Mutating a minibinder against an Oceanospirillaceae ABM domain

A helix-borne proline, its ring available for packing, marks this site on an ABM domain-containing protein from Oceanospirillaceae. Nearby loops add a methionine, leucines and acidic residues, and an 82-residue minibinder meets them with four strands and a loop. All structures and outcomes here come from a predictive model, without experimental confirmation.

Target sequence: MIRVLIERNIMDGLEDIYEESVRNILQSAIQAPGFLAGESMKDASNPLRRLTLSKWRSIQDWNNWNNSNQRTELMYKIDPMLSEPEKITILEHA

Starting binder: HLLEFTEEKVRELVDRLREALDVEARGSISPRRVAVTLRSREGERLAFILSREGVVFFFDPDPDFVEEVRDDIERIAREVFG

Predicted starting complex, target first:
């Protein structure tokens, strides 16, 4: 079981569009093999900094989703809104 | 070549869009993106992003508005940043 932290910084003015797009990508991820849980959050001190925390059965299941056509197509809408590339951190139980 | 983004050029872009399209407009800048939001007098809205490569991405709940203004936005962006 692993957790995946995704950090994003969005362009000022695009918050509502980003929030809709993240809901769509989460709805697609829920149906992916090995998905266990996920949530989207924003930094209370910096609302342009957004985080997604998800839980997956295995790193292989995450890699399959991350490289999927479904995620790639949804990211075409998200990536342009980012002031810098997203940062993905894969976390395992110590 | 990659486009050079400056606050001065973003302000010029926004000012020209306001005048040419008779819209409210607001811009923001990062090292790799310029973002602009527009609102017409009739309440139509869109957002667009300009990349360092010169590509324009439109985000619009009203596709008829994007179709109306796309050519002007792309022309003005090339004139300001090209």
């Amino acid at each position: 079981m692993i957790r995946v932290l995704i950090e994003r910084n969005i362009m000022d003015g695009l918050e509502d569009i980003y929030e809709e797009s993240v809901r769509n990508i989460l709805q697609s991820a829920i149906q992916a093999p090995g998905f266990l849980a996920g949530e989207s959050m924003k930094d209370a001190s910096n609302p342009l900094r957004r985080l997604t925390l998800s839980k997956w059965r295995s790193i292989q299941d995450w890699n399959n989703w991350n490289n999927s056509n479904q995620r790639t197509e949804l990211m075409y809408k998200i990536d342009p809104m980012l002031s810098e590339p997203e940062k993905i951190t894969i976390l395992e139980h110590a | 070549h990659l486009l050079e983004f400056t606050e001065e050029k973003v302000r010029e872009l926004v000012d020209r869009l306001r005048e040419a399209l008779d819209v409210e407009a607001r811009g923001s800048i990062s090292p790799r993106r310029v973002a602009v939001t527009l609102r017409s007098r009739e309440g139509e809205r869109l957002a667009f992003i300009l990349s360092r490569e010169g590509v324009v991405f439109f985000f619009d709940p009203d596709p008829d508005f994007v179709e109306e203004v796309r050519d002007d936005i792309e022309r003005i962006a090339r004139e300001v940043f090209g």

Every mutation is in the binder, and the residues it touches are the target's. Each mutant is made from and compared with the baseline, the best design so far; mutations carry forward only where stated.

1. Q: Binder Ile49, in strand 3, rests against target Leu14 and Pro80. What does p.Ile49Ser do? A: The modelled interface improves, making this the baseline. Ser49 still touches Pro80 and now hydrogen-bonds to its backbone, a plausible source of the gain. Binder Val56 gains contact with Pro80, and binder Phe58 with Leu14 and Ile17. Meanwhile, the binder's Arg33 loses its salt bridge to Asp79, its Phe57 leaves Pro80, and its Phe59 leaves Lys77.

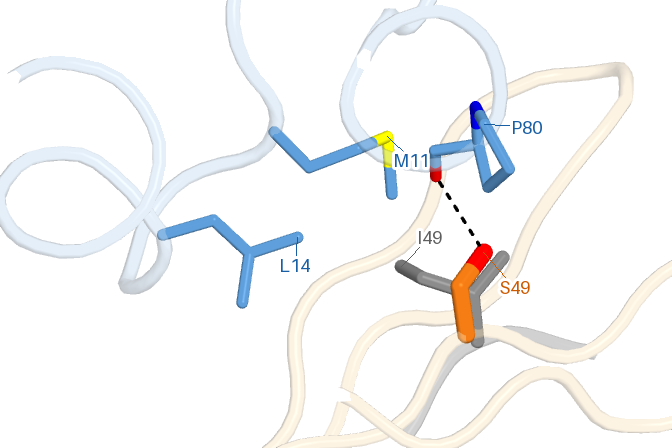
Mutation p.Ile49Ser, with the old side chain gray, the new one orange, and target Met11, Leu14 and Pro80 blue. These views use one predicted model apiece and draw its polar contacts as dashes; a bond that most other predictions lack is treated as absent in the text.

2. Q: With Ser49 bonded to target Pro80, how does p.Ser49Pro fare? A: It is far inferior by the score. The model finds no reliable placement for the binder. Proline lacks the hydrogen-bonding hydroxyl and probably distorts the strand too.

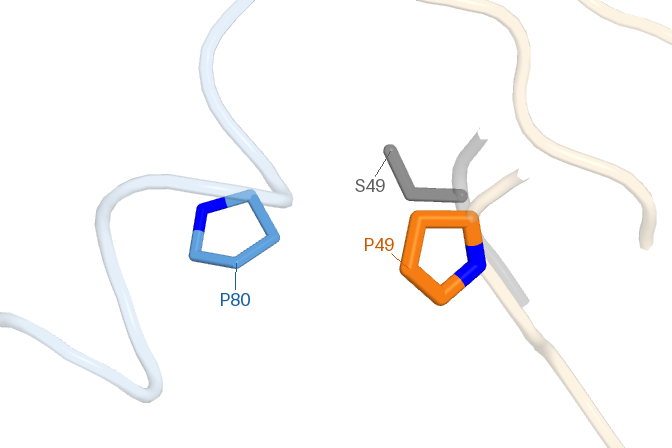
Mutation p.Ser49Pro beside target Pro80.

3. Q: Ser30, in strand 1, touches target Met11 and Ser83. What follows from p.Ser30Glu? A: Binding becomes far less likely, by the model. No trustworthy complex emerges, perhaps because glutamate needs more room than this spot offers.

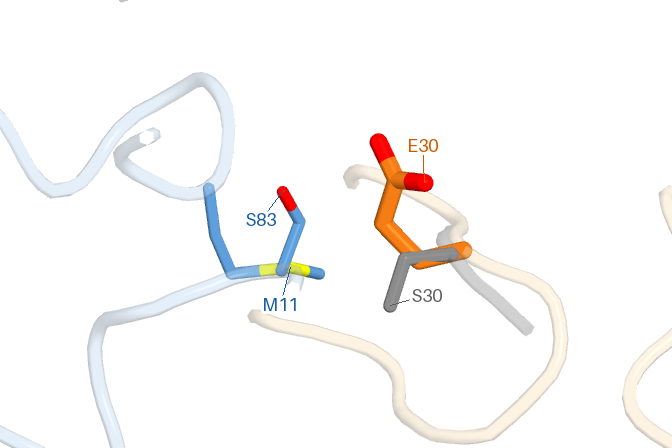
Mutation p.Ser30Glu overlaid on the earlier pose, with target Met11 and Ser83.

4. Q: Ala35, in strand 2, lies against target Met11 and Leu14. What about p.Ala35Leu? A: The modelled interface deteriorates sharply, and the binder's position becomes uncertain. Leucine matches these nonpolar partners chemically but is probably too large to replace a methyl group here.

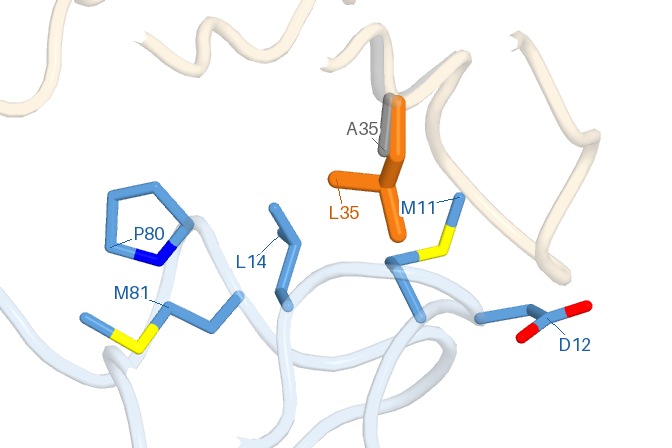
Mutation p.Ala35Leu overlaid on the earlier pose, near target Met11, Leu14 and Pro80.

5. Q: Arg33, also in strand 2, contacts target Met11 and Pro80. How does p.Arg33Pro compare? A: By the score, it is greatly inferior. No dependable pose is found. Proline removes both a long side chain and a backbone hydrogen-bond donor, which may unsettle the sheet.

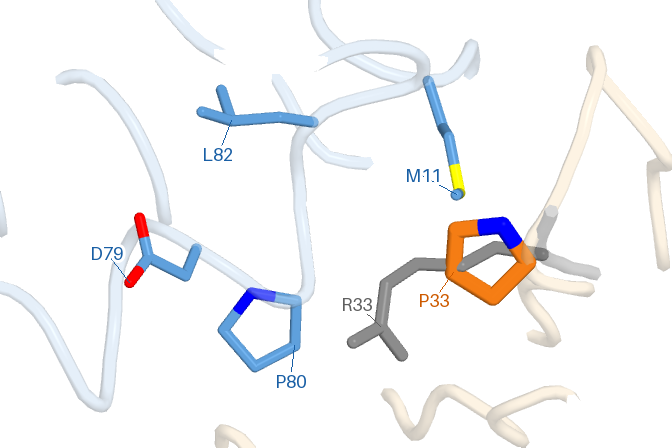
Mutation p.Arg33Pro with target Met11, Asp79, Pro80 and Leu82.

6. Q: Phe58, in strand 4, covers target Leu14, Ile17, Pro80 and Met81. What does p.Phe58Leu change? A: The score is about level, and the baseline stays. Leu58 retains only Leu14 and Met81, while binder Arg33 regains its salt bridge to Asp79, possibly offsetting the reduced packing.

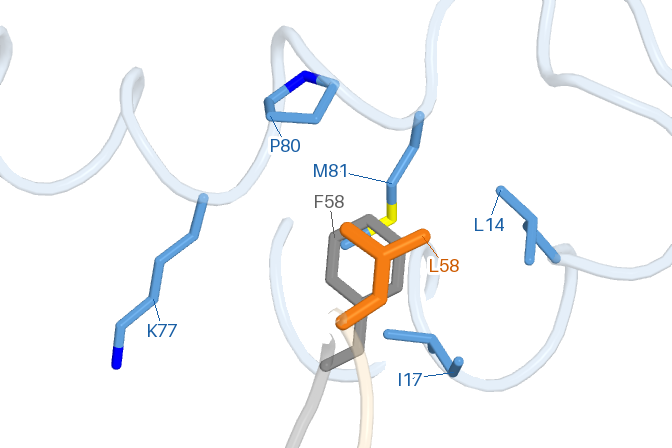
Mutation p.Phe58Leu among target Leu14, Ile17, Pro80 and Met81.

7. Q: Thr37, in strand 2, grazes target Gly13 and Leu14, while binder Phe58 covers that nonpolar patch. What comes of p.Thr37Leu + p.Phe58Gln? A: The model finds this mutant much less likely to bind and cannot place it with confidence. Polar glutamine may suit the patch poorly, but either mutation could be responsible.

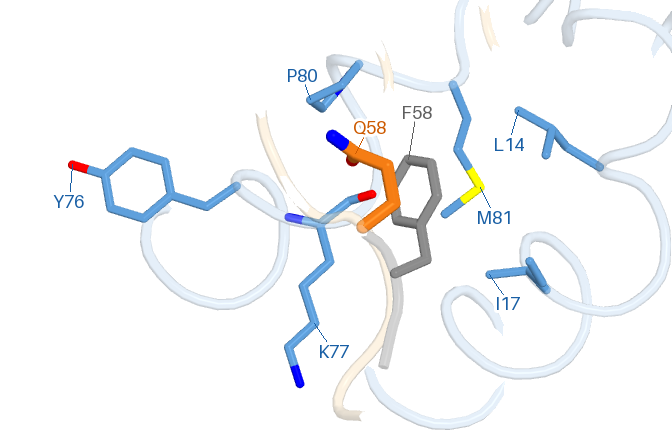
Mutation p.Phe58Gln facing target Leu14, Ile17, Pro80 and Met81.

8. Q: Asp60, in a binder loop, has no lasting target contact. What is the effect of p.Asp60Pro? A: The modelled interface is essentially unchanged, so the baseline stands. Pro60 makes no steady contact either, and the loop presumably accommodates its ring.

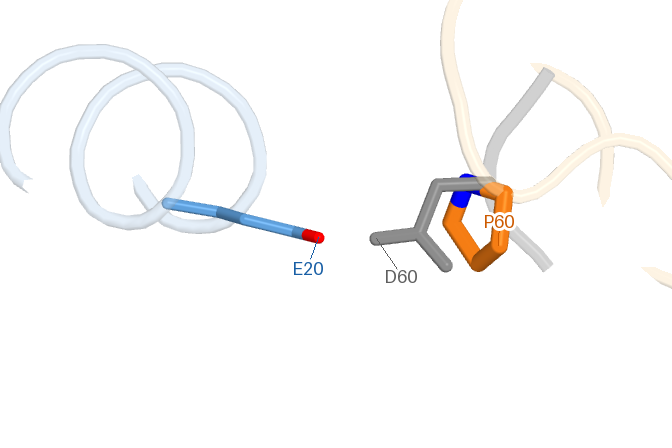
Mutation p.Asp60Pro with target Glu20.

9. Q: Binder Phe57, in strand 4, currently lacks a steady target partner. How does p.Phe57His perform? A: It is far superior by the score and becomes the baseline. His57 meets target Pro80, binder Arg33 bridges to Asp79 again, and binder Phe59 gains contact with Leu14 and Pro80. Binder Ser49 and Val56 lose their packing against Pro80, and binder Arg32 its hydrogen bond to Ser83. The smaller, more polar ring may let the sheet settle better against the target helix.

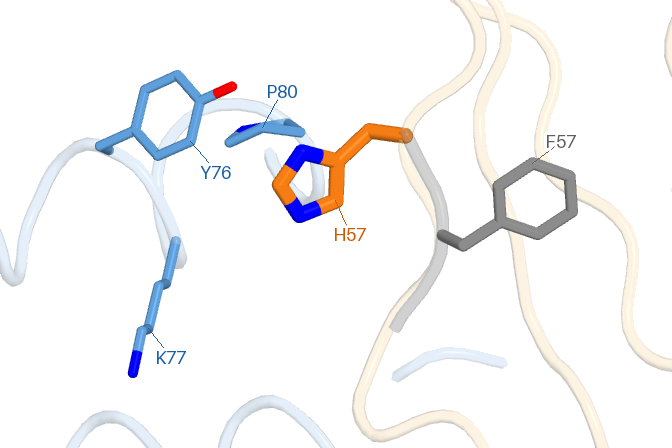
Mutation p.Phe57His beside target Tyr76, Lys77 and Pro80.

10. Q: Phe59, in strand 4, touches target Leu14, Ile17, Pro80 and Met81; binder Ala77, in helix 2, makes no consistent contact. What does p.Phe59Tyr + p.Ala77Val bring? A: Binding is more likely, by the model, and both join the baseline. Tyr59 lies against Ile17, Lys77 and Met81 and hydrogen-bonds to the target's Lys77 backbone. Binder Ser49 regains packing against Pro80. Since binder Val77 has no steady contact, tyrosine's hydroxyl seems the likelier cause, though neither mutation is tested alone.

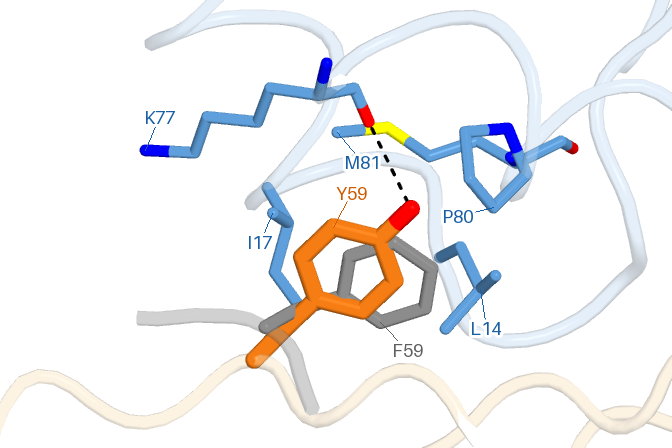
Mutation p.Phe59Tyr with target Ile17, Lys77 and Met81.

11. Q: Binder Ala35 touches Met11 and Leu14, and binder Tyr59 engages Ile17, Lys77 and Met81. What happens with p.Ala35Tyr + p.Tyr59Met? A: The modelled interface deteriorates severely, leaving no credible pose. Crowding at position 35 and loss of the hydroxyl at 59 could both contribute.

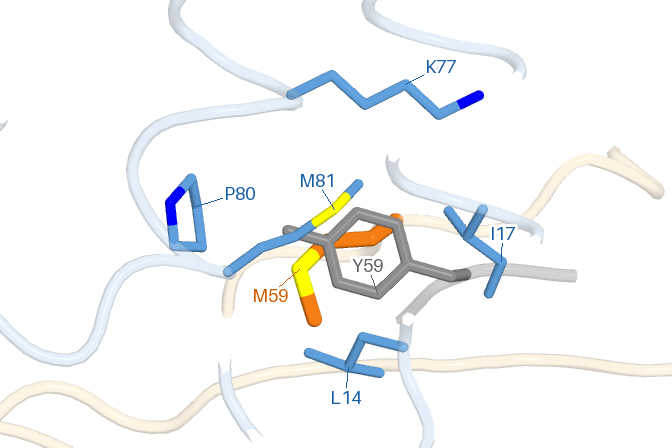
Mutation p.Tyr59Met near target Ile17, Lys77 and Met81.

12. Q: Ser28, in strand 1, touches target Asp12 and hydrogen-bonds to its backbone, as binder Tyr59 does with Lys77. How does p.Ser28Lys + p.Tyr59Glu fare? A: This pair is far inferior by the score. The binder's placement is unresolved. Both backbone bonds may be lost, and glutamate would bring charge to nonpolar Ile17 and Met81, but the two effects cannot be separated.

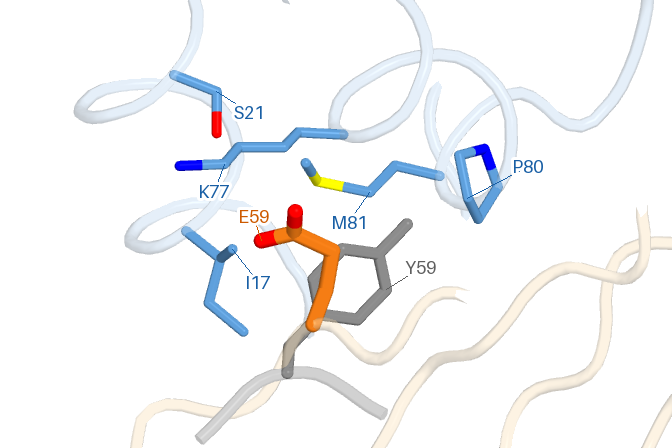
Mutation p.Tyr59Glu among target Ile17, Ser21, Lys77 and Met81.

13. Q: Arg33 now touches target Met11 and Pro80 and pairs with Asp79. What does p.Arg33Gln do? A: The mutant is less likely to bind, by the model. Neutral Gln33 keeps the packing but loses the salt bridge, suggesting that the positive charge matters.

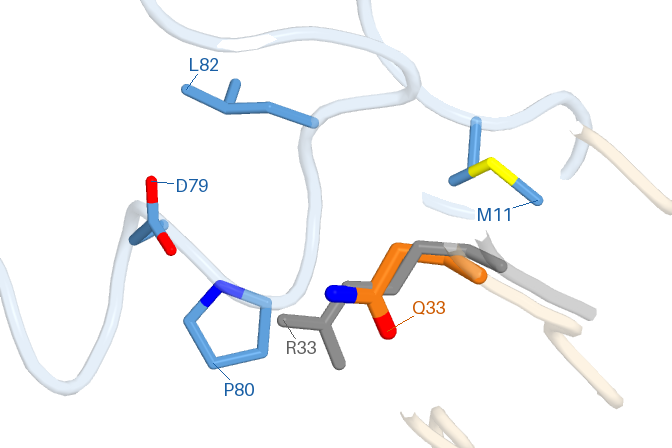
Mutation p.Arg33Gln beside target Met11, Asp79 and Pro80.

14. Q: Val34, in strand 2, only brushes target Met11. What about p.Val34Asp? A: The modelled interface deteriorates greatly, with no convincing arrangement of the partners. So slight a contact hardly explains this; valine probably supports the binder's core, where a charge would be costly.

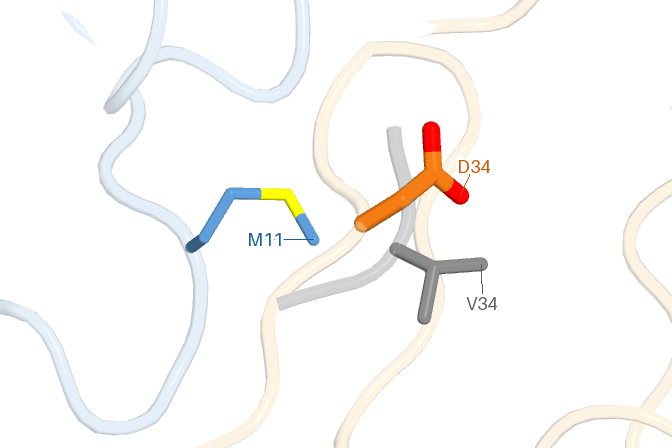
Mutation p.Val34Asp overlaid on the earlier pose, with target Met11.

15. Q: Ser30 still sits against target Met11 and Ser83. How does p.Ser30Asn compare? A: It proves far inferior by the score. Asn30 keeps both partners, and binder Arg32 loses packing against Leu82. These contacts explain little of so large a drop, although, as with glutamate, extra bulk may be to blame.

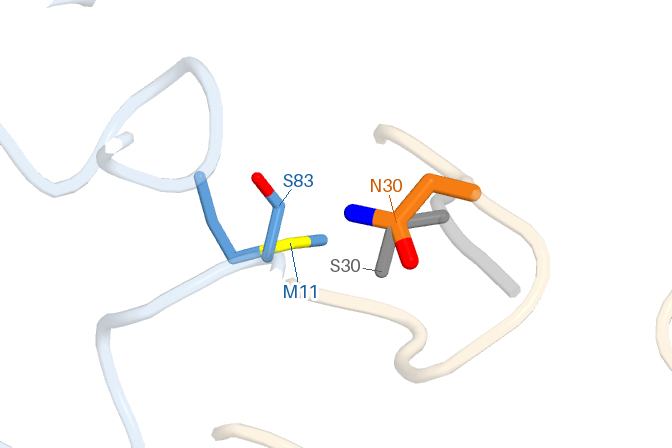
Mutation p.Ser30Asn with target Met11 and Ser83.

16. Q: Ala35 presents its methyl group to target Met11 and Leu14. What follows from p.Ala35Phe? A: By the model, binding is much less likely. No well-defined pose results, consistent with a space too tight for either leucine or an aromatic ring.

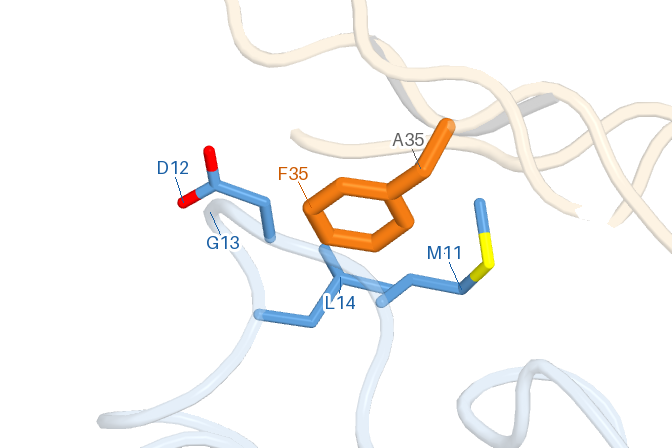
Mutation p.Ala35Phe overlaid on the earlier pose, with target Met11, Asp12, Gly13 and Leu14.

17. Q: At that same contact with target Met11 and Leu14, what does p.Ala35Ser do? A: The modelled interface deteriorates. Ser35 holds Met11 but loses Leu14, and binder Ser28 loses packing against Asp12. Small size alone seems insufficient: this spot apparently also prefers a nonpolar group.

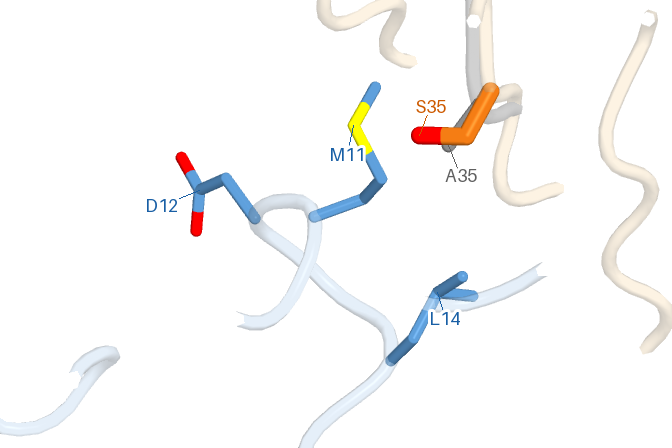
Mutation p.Ala35Ser near target Met11, Asp12 and Leu14.

The best design is mutant 10, carrying p.Ile49Ser + p.Phe57His + p.Phe59Tyr + p.Ala77Val. It is far superior to the start by the score, and its interface is confidently predicted.

Final binder: HLLEFTEEKVRELVDRLREALDVEARGSISPRRVAVTLRSREGERLAFSLSREGVVHFYDPDPDFVEEVRDDIERIVREVFG

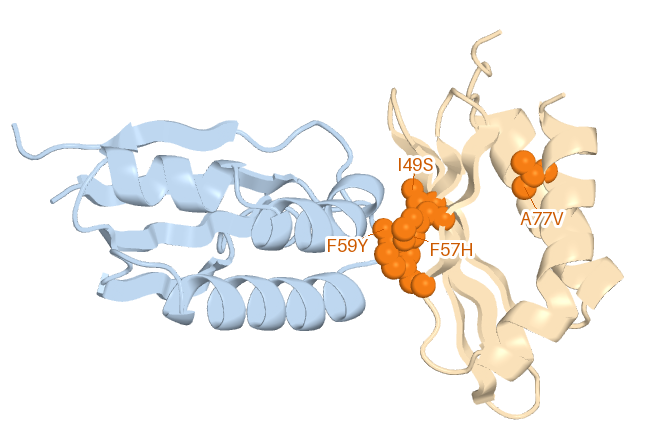
The whole final complex, with the target pale blue, the binder pale orange and side chains that differ from the start as orange spheres.

Along the target helix, the predictions favor packing combined with hydrogen bonds to the backbone. Binder Ser49 bonds to Pro80, binder His57 sets a compact ring against Tyr76 and Pro80, and binder Tyr59 covers Ile17 and Met81 while bonding to Lys77. Against target Met11, they favor small binder side chains: serine at 30 and nonpolar alanine at 35.

Positive charge complements the target's aspartates, with arginine preferred to glutamine at binder position 33, opposite Asp79. Binder Arg32 also pairs with Asp79, binder Arg26 pairs with Asp12, and binder Ser28 bonds to the Asp12 backbone, though none of these three is tested alone. The predictions argue against added bulk at binder positions 30 and 35, proline at strand positions 33 and 49, and an acidic residue at 34.